User: One arginine on a helix of this target, a ribosomal protein L7Ae/L30e/S12e/Gadd45 domain-containing protein from Synergistota, meets all three heavy-chain CDRs of an antibody Fv. Which is it?

Target: MNDRLSGLLGIARKAGILFSGQDTVRAELRRGKRLLVILSGDHSRNVRSMIEGYRIRGICRVMVIGCLGREELGRLLSTGPTQIVGMPLENGLSEKIEKLLTEEVDRYEQDQGL

Starting Fv: VH: EVQLVESGGGLVQPKGSLKLSCATSGFTFSIFYMHWVRQAPGKDLEWVARIDNKNQDYATYYAASVKDRITISRDDSQSMLYLEMNSLRSEDTAMYYCVRSYPGLIFRRFQFWGQGTTLTVSS VL: EIQMTQTTSSLSASLGDRVTISCRASQDVYNALNWYQQQPDGAVKLLIYYANYLKSGVPSRFSGSGSGTDYSLTITNLEQEDIATYFCQQYNTALSTFGGGTKLEIK

Co-folded model of the target and the binder:
């Protein structure tokens, strides 16, 4: 999972469509961007509360990677600890990432998860 | 294997109180959101309450039908979930289920169900 | 709180049939919707999550569809084991709610 996810996130970053960090993601959402948002498994209540306001209005779709903490997600992105990333919701790469994460998280939860 | 075992049900009088318990095993309890769902005899499933994990400061949420009468709580060190019910009414008569959900929003679903524990409020 | 309506409370069908069970939300739930099967003995099983994702291990003859306020569960090639009550559940808001259920019976 991490190698495939790292590869897809790397492509998103190189394409200039990956937004990292709470302030950056919030800024894009306030500008009216519809995002796929990915949260680390250990994301804070503050991050969750901010994103929930947009999610319940359908402005973003949110996934949580319960098996990856902010340190691991940051390492995949070659950044410091990262709780949240975003990318355009209606985008082919975002669709691939969502499908990958859905399959991996579903399999991981079936195996008793985290 | 994942196990969720509800207990503490029984027969109580109206306006009485009861505390339900759910002993869990086979998974890392502390990372999951925990819920109570109930079903009155011959009726619909009804979500009752949710308690989030530590990362979410154990935030709690309640169905309107039970607000102010019910307290959901958890003990992560013992892998236990609780439902304290007060001011019981006849409509609280139901089978009560303990269920877990993954903290992910797409995966907020009830995959594993226990056998339930029956609460009967005498009329 | 969001009301979930399954207008058909019971449905009769024959083995091999295709059946569709409907669920309507009082407001948009943005695909935050699950489908459950409850056996006559009371056992509950997750079938579909997030409107159209098939739970691992569930037969592919089950499928979910819909968006906005209108969602459906479709069962093709109906089998004896599919005789159950089917519930939808929304979780778009913190106050999750279930539909009233649709009981599926054999003619």
């Amino acid at each position: 999972m991490n190698d495939r996810l790292s590869g897809l996130l790397g492509i998103a970053r190189k394409a200039g469509i990956l937004f990292s960090g709470q302030d950056t993601v919030r800024a894009e959402l306030r500008r009216g961007k519809r995002l796929l948002v990915i949260l680390s498994g250990d994301h804070s209540r503050n991050v969750r509360s901010m994103i929930e306001g947009y999610r319940i209005r359908g402005i973003c779709r949110v996934m949580v990677i319960g098996c990856l903490g902010r340190e691991e997600l940051g390492r995949l992105l070659s950044t410091g600890p990262t709780q949240i990333v975003g990318m355009p919701l209606e985008n082919g790469l975002s669709e691939k990432i969502e499908k990958l994460l859905t399959e991996e998280v579903d399999r991981y939860e079936q195996d008793q998860g985290l | 294997e994942v196990q969720l075992v509800e207990s503490g049900g029984g027969l109580v009088q109206p306006k009485g109180s009861l505390k339900l318990s759910c002993a869990t095993s086979g998974f890392t309890f502390s990372i999951f959101y925990m819920h109570w769902v109930r079903q009155a005899p011959g009726k619909d499933l009804e979500w009752v309450a949710r308690i989030d994990n530590k990362n979410q400061d154990y935030a709690t949420y309640y169905a309107a039908s039970v607000k102010d009468r019910i307290t959901i709580s958890r003990d992560d060190s013992q892998s236990m979930l609780y439902l304290e019910m007060n001011s019981l009414r006849s409509e609280d008569t139901a089978m009560y289920y303990c269920v877990r959900s993954y903290p992910g929003l797409i995966f907020r679903r009830f995959q594993f169900w226990g056998q339930g524990t029956t609460l009967t409020v005498s009329s | 709180e969001i009301q979930m309506t399954q207008t058909t409370s019971s449905l009769s069908a024959s083995l091999g049939d295709r059946v569709t069970i409907s669920c309507r939300a009082s407001q948009d739930v943005y695909n935050a919707l699950n489908w459950y099967q409850q056996q006559p003995d009371g056992a509950v099983k997750l079938l579909i999550y997030y409107a159209n994702y098939l739970k691992s291990g569930v037969p592919s003859r089950f499928s979910g569809s819909g968006s906005g306020t209108d969602y459906s569960l479709t069962i093709t090639n109906l089998e004896q084991e599919d005789i159950a009550t089917y519930f939808c559940q929304q979780y778009n808001t913190a106050l999750s709610t279930f539909g009233g259920g649709t009981k599926l019976e054999i003619k």

Expert: It is Arg48. Antibody residues here carry HC or LC for heavy or light chain, numbered sequentially along each, and unlabelled residues are the target's. All structures and binding outcomes are computed, and none is measured. Each variant is compared with the parent, the best design so far.

User: What comes of HC D57E with LC A32Y?

Expert: Predicted affinity is higher, and this variant becomes the parent. HC Glu57 in CDR-H2 keeps the salt bridge that aspartate makes with Arg45. In CDR-L1, where alanine has no steady contact, LC Tyr32 rests against Arg55. A ring suits arginine's flat guanidinium group and may explain the gain, though neither swap is tested alone.

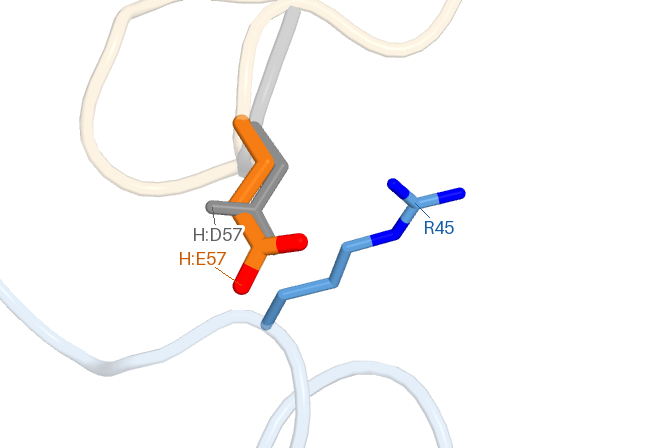
HC D57E beside Arg45, with the old side chain gray, the new one orange and target residues blue. Only one of the repeated predictions is pictured each time, with dashes for its possible hydrogen bonds; the text follows the consensus of the predictions, so the two can differ.

User: And HC G26Y, E57Y and F107Y?

Expert: Predicted affinity is far lower. HC Tyr57 still lies against Arg45 but cannot form the salt bridge. HC Tyr107 in CDR-H3 keeps Val105 and trades Thr102 for Met63, while position 26 only grazes Gln112 either way. The lost charge pair is a plausible cause, as is a hydroxyl in a largely nonpolar patch.

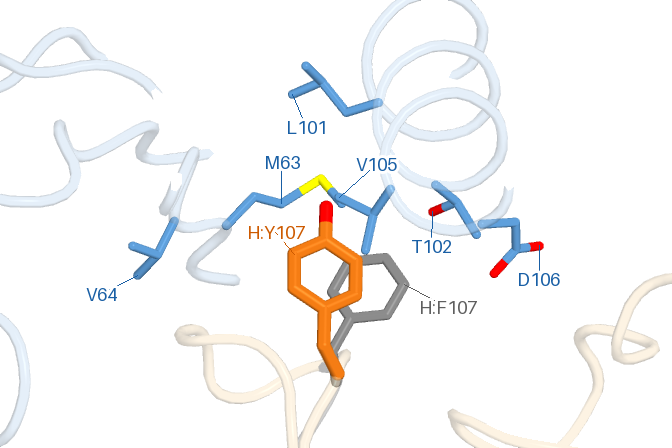
HC F107Y among Met63, Thr102 and Val105.

User: What about HC I31F and Y102N with LC Y50F?

Expert: Predicted affinity is about the same. HC Asn102 gives up tyrosine's contacts with Gly66, Val105 and Tyr108 but hydrogen-bonds to Glu109. HC Phe31 moves from Tyr108 to Gly66, perhaps compensating. LC Phe50 stays against Arg61 without the hydrogen bond, suggesting that hydroxyl is dispensable.

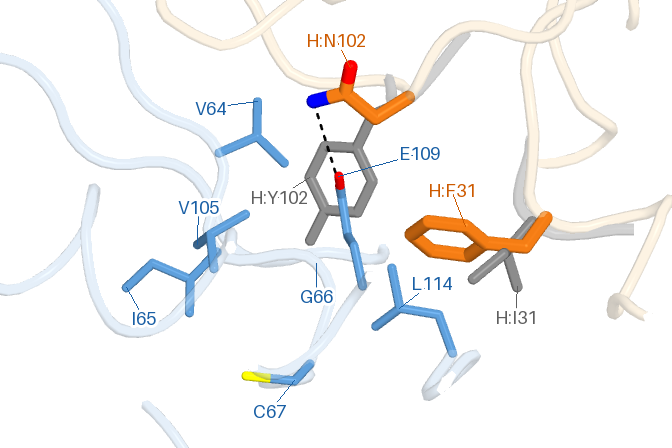
HC Y102N and I31F near Gly66, Val105 and Glu109.

User: HC N55G alone?

Expert: This gives lower predicted affinity. In CDR-H2, asparagine sits against Asp42 and shares a backbone hydrogen bond with Arg45. Glycine loses both and merely brushes His43, Ser44 and Arg45. Removing the side chain probably costs packing and loosens the loop.

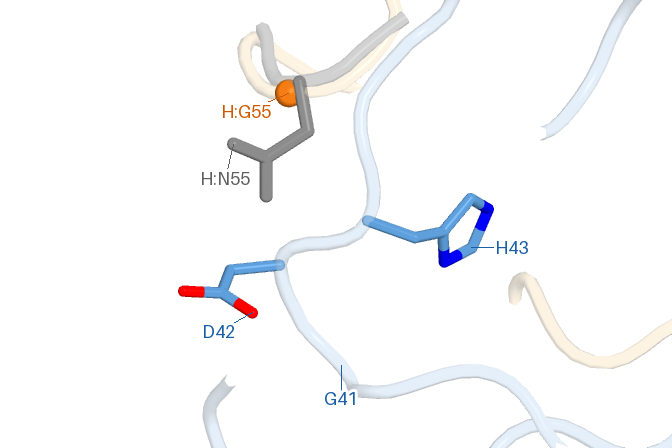
HC N55G by Gly41, Asp42 and His43.

User: How does HC F107D fare with LC Y32F?

Expert: Predicted affinity is much lower. HC Asp107 hardly reaches Val105, where phenylalanine covers both it and Thr102. LC Phe32 retains only a faint touch on Arg55, and the salt bridge from HC Arg109 to Glu109 disappears. A short, charged side chain seems ill suited to the patch around Val105, but either swap could contribute.

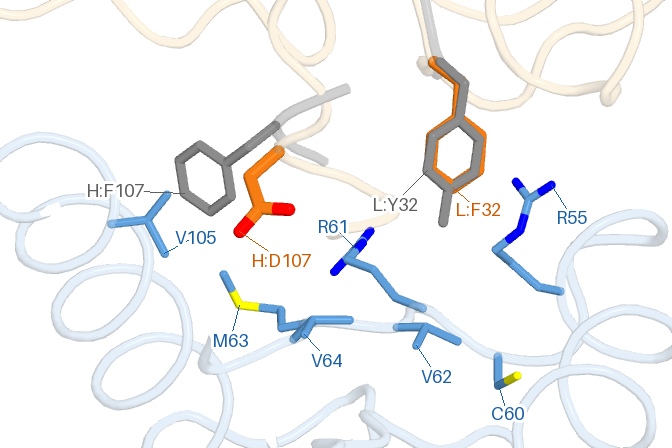
HC F107D and LC Y32F with Arg55, Met63 and Val105.

User: Take HC A59P, P103I and G104V.

Expert: The predicted affinity holds level. HC Ile103 replaces proline's backbone hydrogen bond to Arg48 with packing against Arg48 and Val64, and HC Val104 reaches Val105. However, HC Leu105 leaves Arg55 and Val62 for Met63 and Leu101, so CDR-H3 seems simply to exchange contacts. HC Pro59 loses a marginal touch on Arg45.

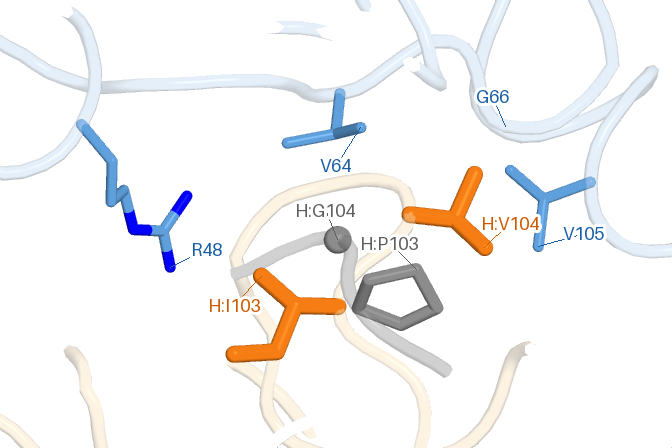
HC P103I and G104V near Arg48, Val64 and Val105.

User: What does HC A59S do?

Expert: It leaves predicted affinity essentially unchanged. Serine hydrogen-bonds to Arg45, which alanine only skims. That arginine already pairs with HC Glu57, and another bond may scarcely repay the water it displaces.

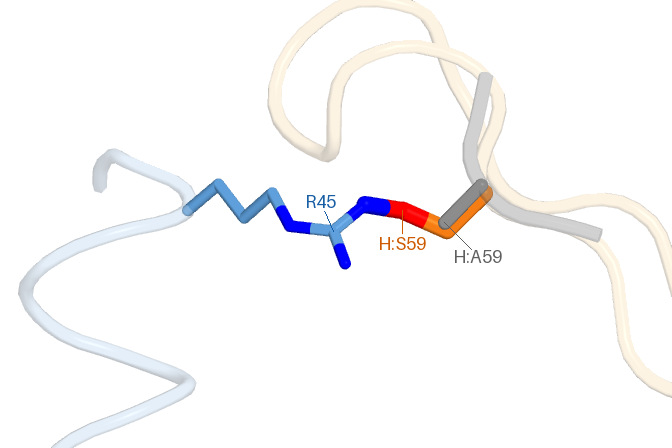
HC A59S beside Arg45.

User: And HC T28N and F107Q with LC Y50W?

Expert: There is no real change in predicted affinity. HC Asn28 in CDR-H1 loses threonine's hydrogen bonds to Gln112, and LC Trp50 lies on Arg61 without tyrosine's hydrogen bond. HC Gln107 contacts Met63 and Val105 and bonds to the Val64 backbone, so a neutral side chain with enough reach can apparently replace the ring.

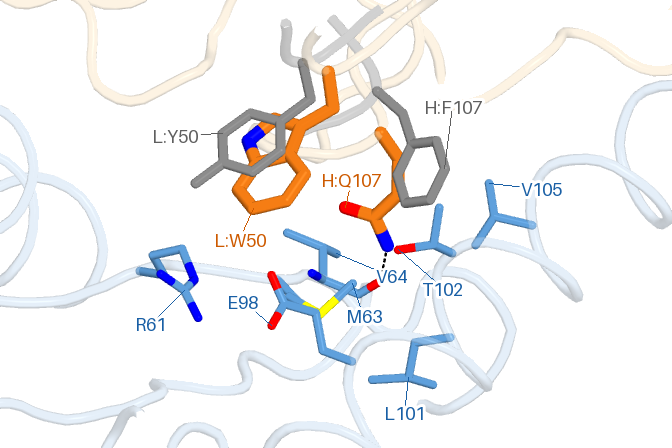
HC F107Q and LC Y50W with Arg61, Met63, Val64 and Val105.

User: What about HC N55H with LC S56H?

Expert: The variant matches the parent in predicted affinity. LC His56 leans on Gln110 instead of hydrogen-bonding to it. HC His55 loses the backbone bond to Arg45 but, unlike glycine, stays against Asp42. That hints that the packing matters more than the bond.

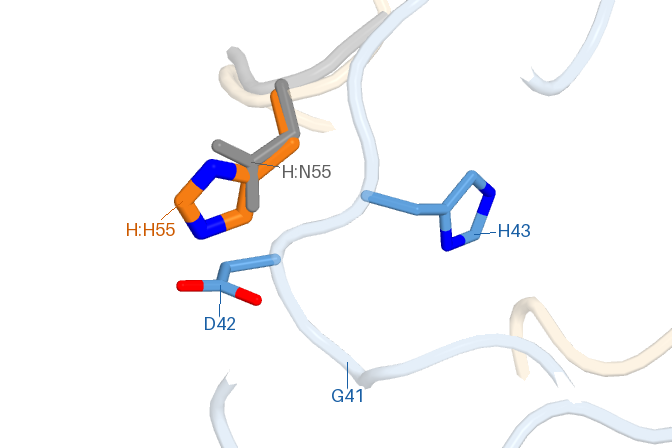
HC N55H by Asp42 and His43.

User: HC G26V and T28L?

Expert: Predicted affinity stays about level. HC Leu28 gives up the Gln112 bonds for light touches on Tyr108 and Leu114, and HC Val26 grazes Gly113 instead of Gln112. HC Val2 and Phe27 pick up Leu114, so the target's tail seems to accept several arrangements.

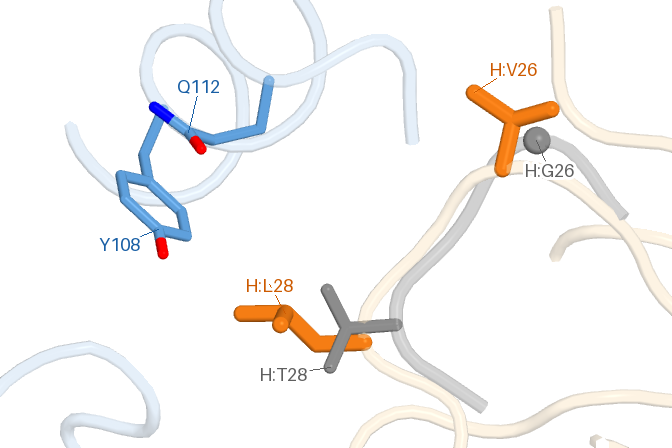
HC T28L and G26V near Tyr108 and Gln112.

User: And HC F27Y with T28K?

Expert: Little changes in predicted affinity. HC Lys28 finds no steady partner, and position 27 shifts its faint contact from Gln112 to Leu114. Threonine's bonds to Gln112 again look expendable.

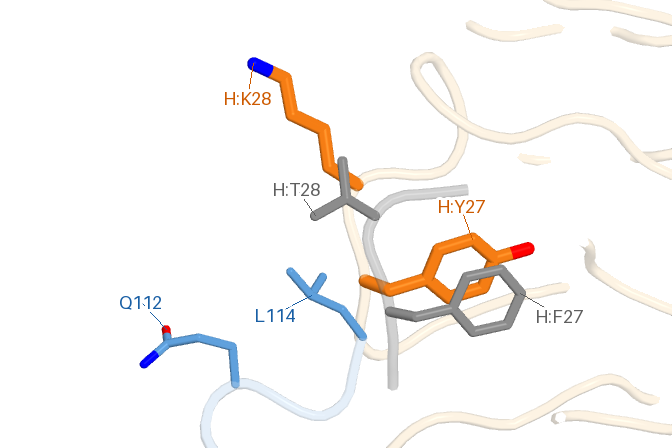
HC F27Y and T28K near Gln112 and Leu114.

User: What happens with HC T28E, Q56E and G104W?

Expert: The result is far lower predicted affinity. HC Glu56 gains a salt bridge to Arg48 but loses glutamine's hydrogen bonds to His43, and HC Glu28 loses Gln112. HC Trp104 presses against Val64 and Gly66, where glycine scarcely touches Val64. HC Tyr33, Asn55 and Tyr102 also lose their holds on Arg48, Asp42 and the Gly66 backbone, respectively. Tryptophan's bulk or an acid near Asp42 could be disturbing this network.

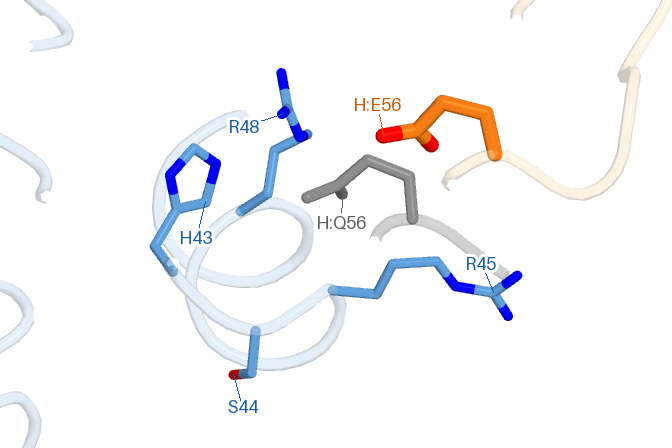
HC Q56E among His43, Arg45 and Arg48.

User: How about HC I31W and F107W with LC Y30R?

Expert: Predicted affinity is comparable to the parent's. HC Trp107 keeps Thr102 and Val105 and spreads onto Met63, Val64 and Leu101, while HC Trp31 moves from Tyr108 to Gly66. LC Arg30 keeps Gly58 and bonds to the Ile56 backbone, but loses tyrosine's contacts with Arg57. The patch evidently has room for tryptophan, though gains and losses may cancel.

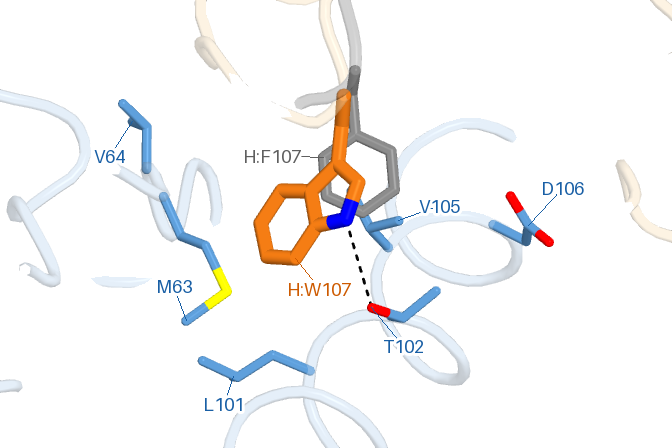
HC F107W against Met63, Leu101, Thr102 and Val105.

User: HC I31V by itself?

Expert: It makes no appreciable difference to predicted affinity. Valine, one carbon shorter, nearly loses isoleucine's contact with Tyr108, which therefore probably contributes little.

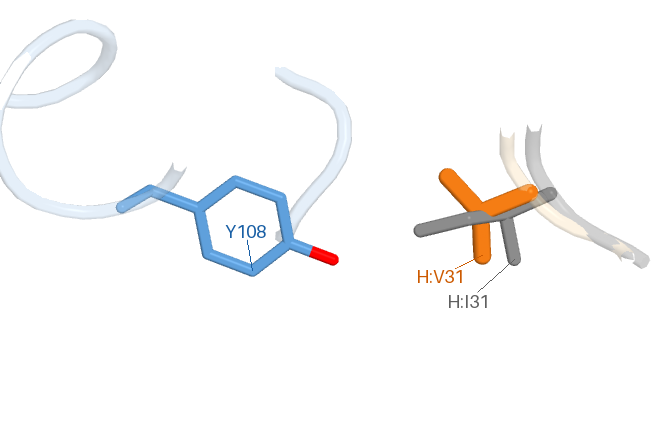
HC I31V beside Tyr108.

User: And LC N92L?

Expert: Predicted affinity is higher, making this the new parent. In CDR-L3, leucine keeps the backbone hydrogen bond to Arg55, drops asparagine's side-chain bond, and nestles against Ile56, which LC Tyr30 leaves. HC Ile106 also gains packing and a backbone bond with Val62, but those appear in neutral variants too. The hydrophobic match with Ile56 is the likelier reason.

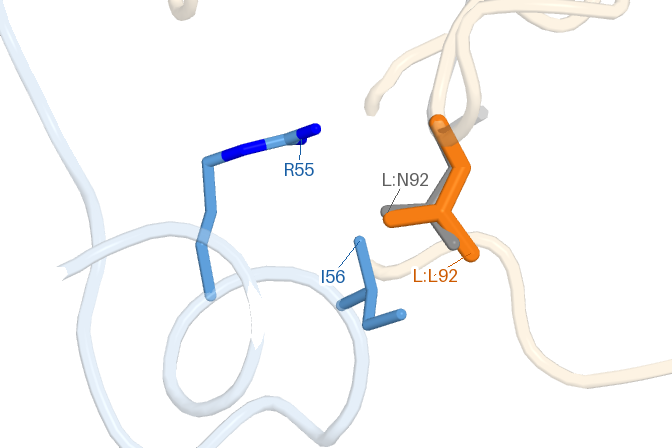
LC N92L with Arg55 and Ile56.

User: What about HC D52E and L105G with LC Y30Q?

Expert: This variant has higher predicted affinity and takes over as parent. LC Gln30 exchanges tyrosine's contacts at Arg57 and Gly58 for hydrogen bonds to the backbones of Ile56 and Gly58, good partners for an amide. HC Gly105 sheds leucine's packing against Arg48, Arg55 and Val62, and HC Arg108 no longer sits near Arg48, perhaps easing repulsion. HC position 52 has no steady contact before or after. No single swap can be credited.

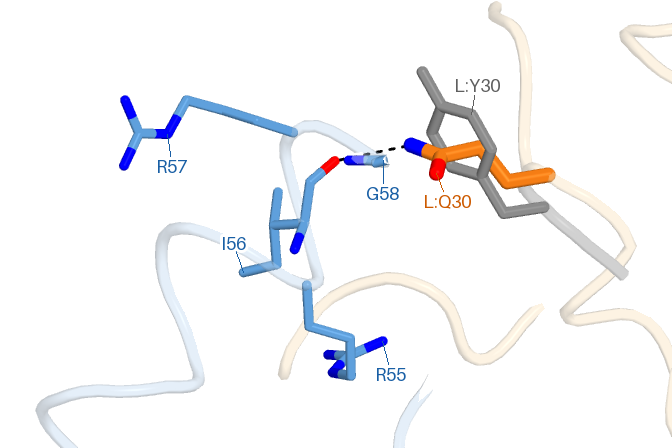
LC Y30Q along Ile56, Arg57 and Gly58.

User: And HC Y102K?

Expert: Predicted affinity is far lower. Lysine forms a salt bridge with Glu109 but loses tyrosine's hydrogen bonds to the Val64 and Gly66 backbones and its packing against Val64 and Val105. HC Pro103 also loses its bond to Arg48. Asparagine is tolerated here in an earlier parent, alongside other swaps, so the missing ring may be only part of the cause. Extra positive charge in an arginine-rich CDR-H3 may also hurt.

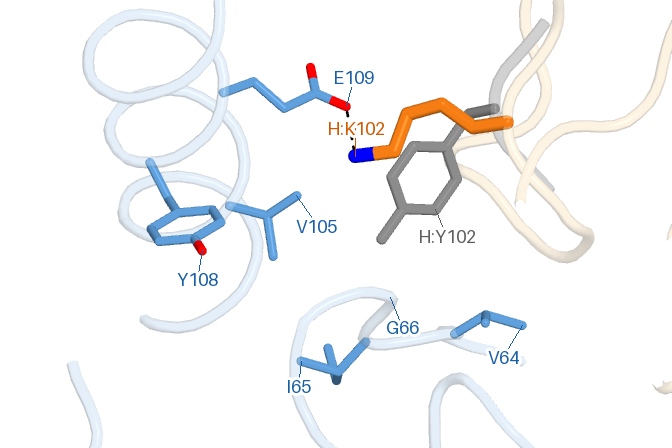
HC Y102K near Val64, Gly66, Val105 and Glu109.

User: Which design is best overall?

Expert: The one carrying HC D52E, D57E and L105G with LC Y30Q, A32Y and N92L. Its predicted affinity is far higher than the starting Fv's, and its interface is modelled with confidence.

Final Fv: VH: EVQLVESGGGLVQPKGSLKLSCATSGFTFSIFYMHWVRQAPGKDLEWVARIENKNQEYATYYAASVKDRITISRDDSQSMLYLEMNSLRSEDTAMYYCVRSYPGGIFRRFQFWGQGTTLTVSS VL: EIQMTQTTSSLSASLGDRVTISCRASQDVQNYLNWYQQQPDGAVKLLIYYANYLKSGVPSRFSGSGSGTDYSLTITNLEQEDIATYFCQQYLTALSTFGGGTKLEIK

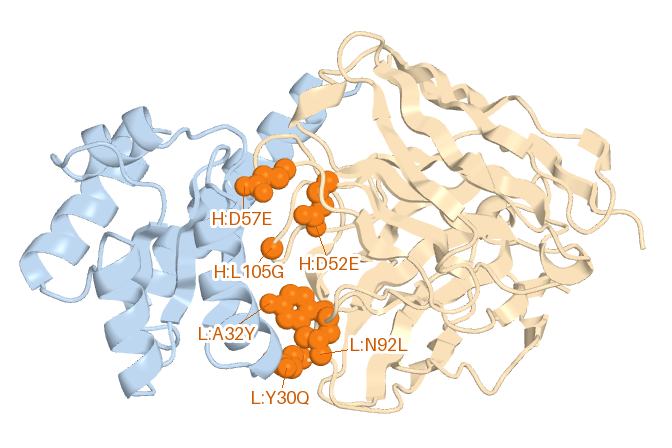
The final complex, with the target pale blue, the Fv pale orange and changed side chains as orange spheres.

User: So what does this target want from a binder?

Expert: The predictions favor tyrosine at HC 102, bonding to the backbone at Val64 and Gly66, and a side chain at HC 107 that reaches Met63 and Val105. Phenylalanine serves there, with tryptophan and glutamine tolerated in combination. In CDR-H2 they favor an acid at HC 57 for Arg45, a side chain at HC 55 to meet Asp42, and glutamine at HC 56, which joins HC Tyr33 around Arg48.

Along Arg55 to Gly58 they favor leucine at LC 92 and, on evidence from combined swaps, tyrosine at LC 32 and glutamine at LC 30. Changes facing the target's tail offer little.

Avoid glycine at HC 55 and lysine at HC 102. Be wary of aspartate or tyrosine at HC 107, tyrosine at HC 57, glutamate at HC 56, tryptophan at HC 104 and phenylalanine at LC 32, each seen only in combinations with far lower predicted affinity. In these models, a new salt bridge does not make up for a disrupted network of hydrogen bonds and packing.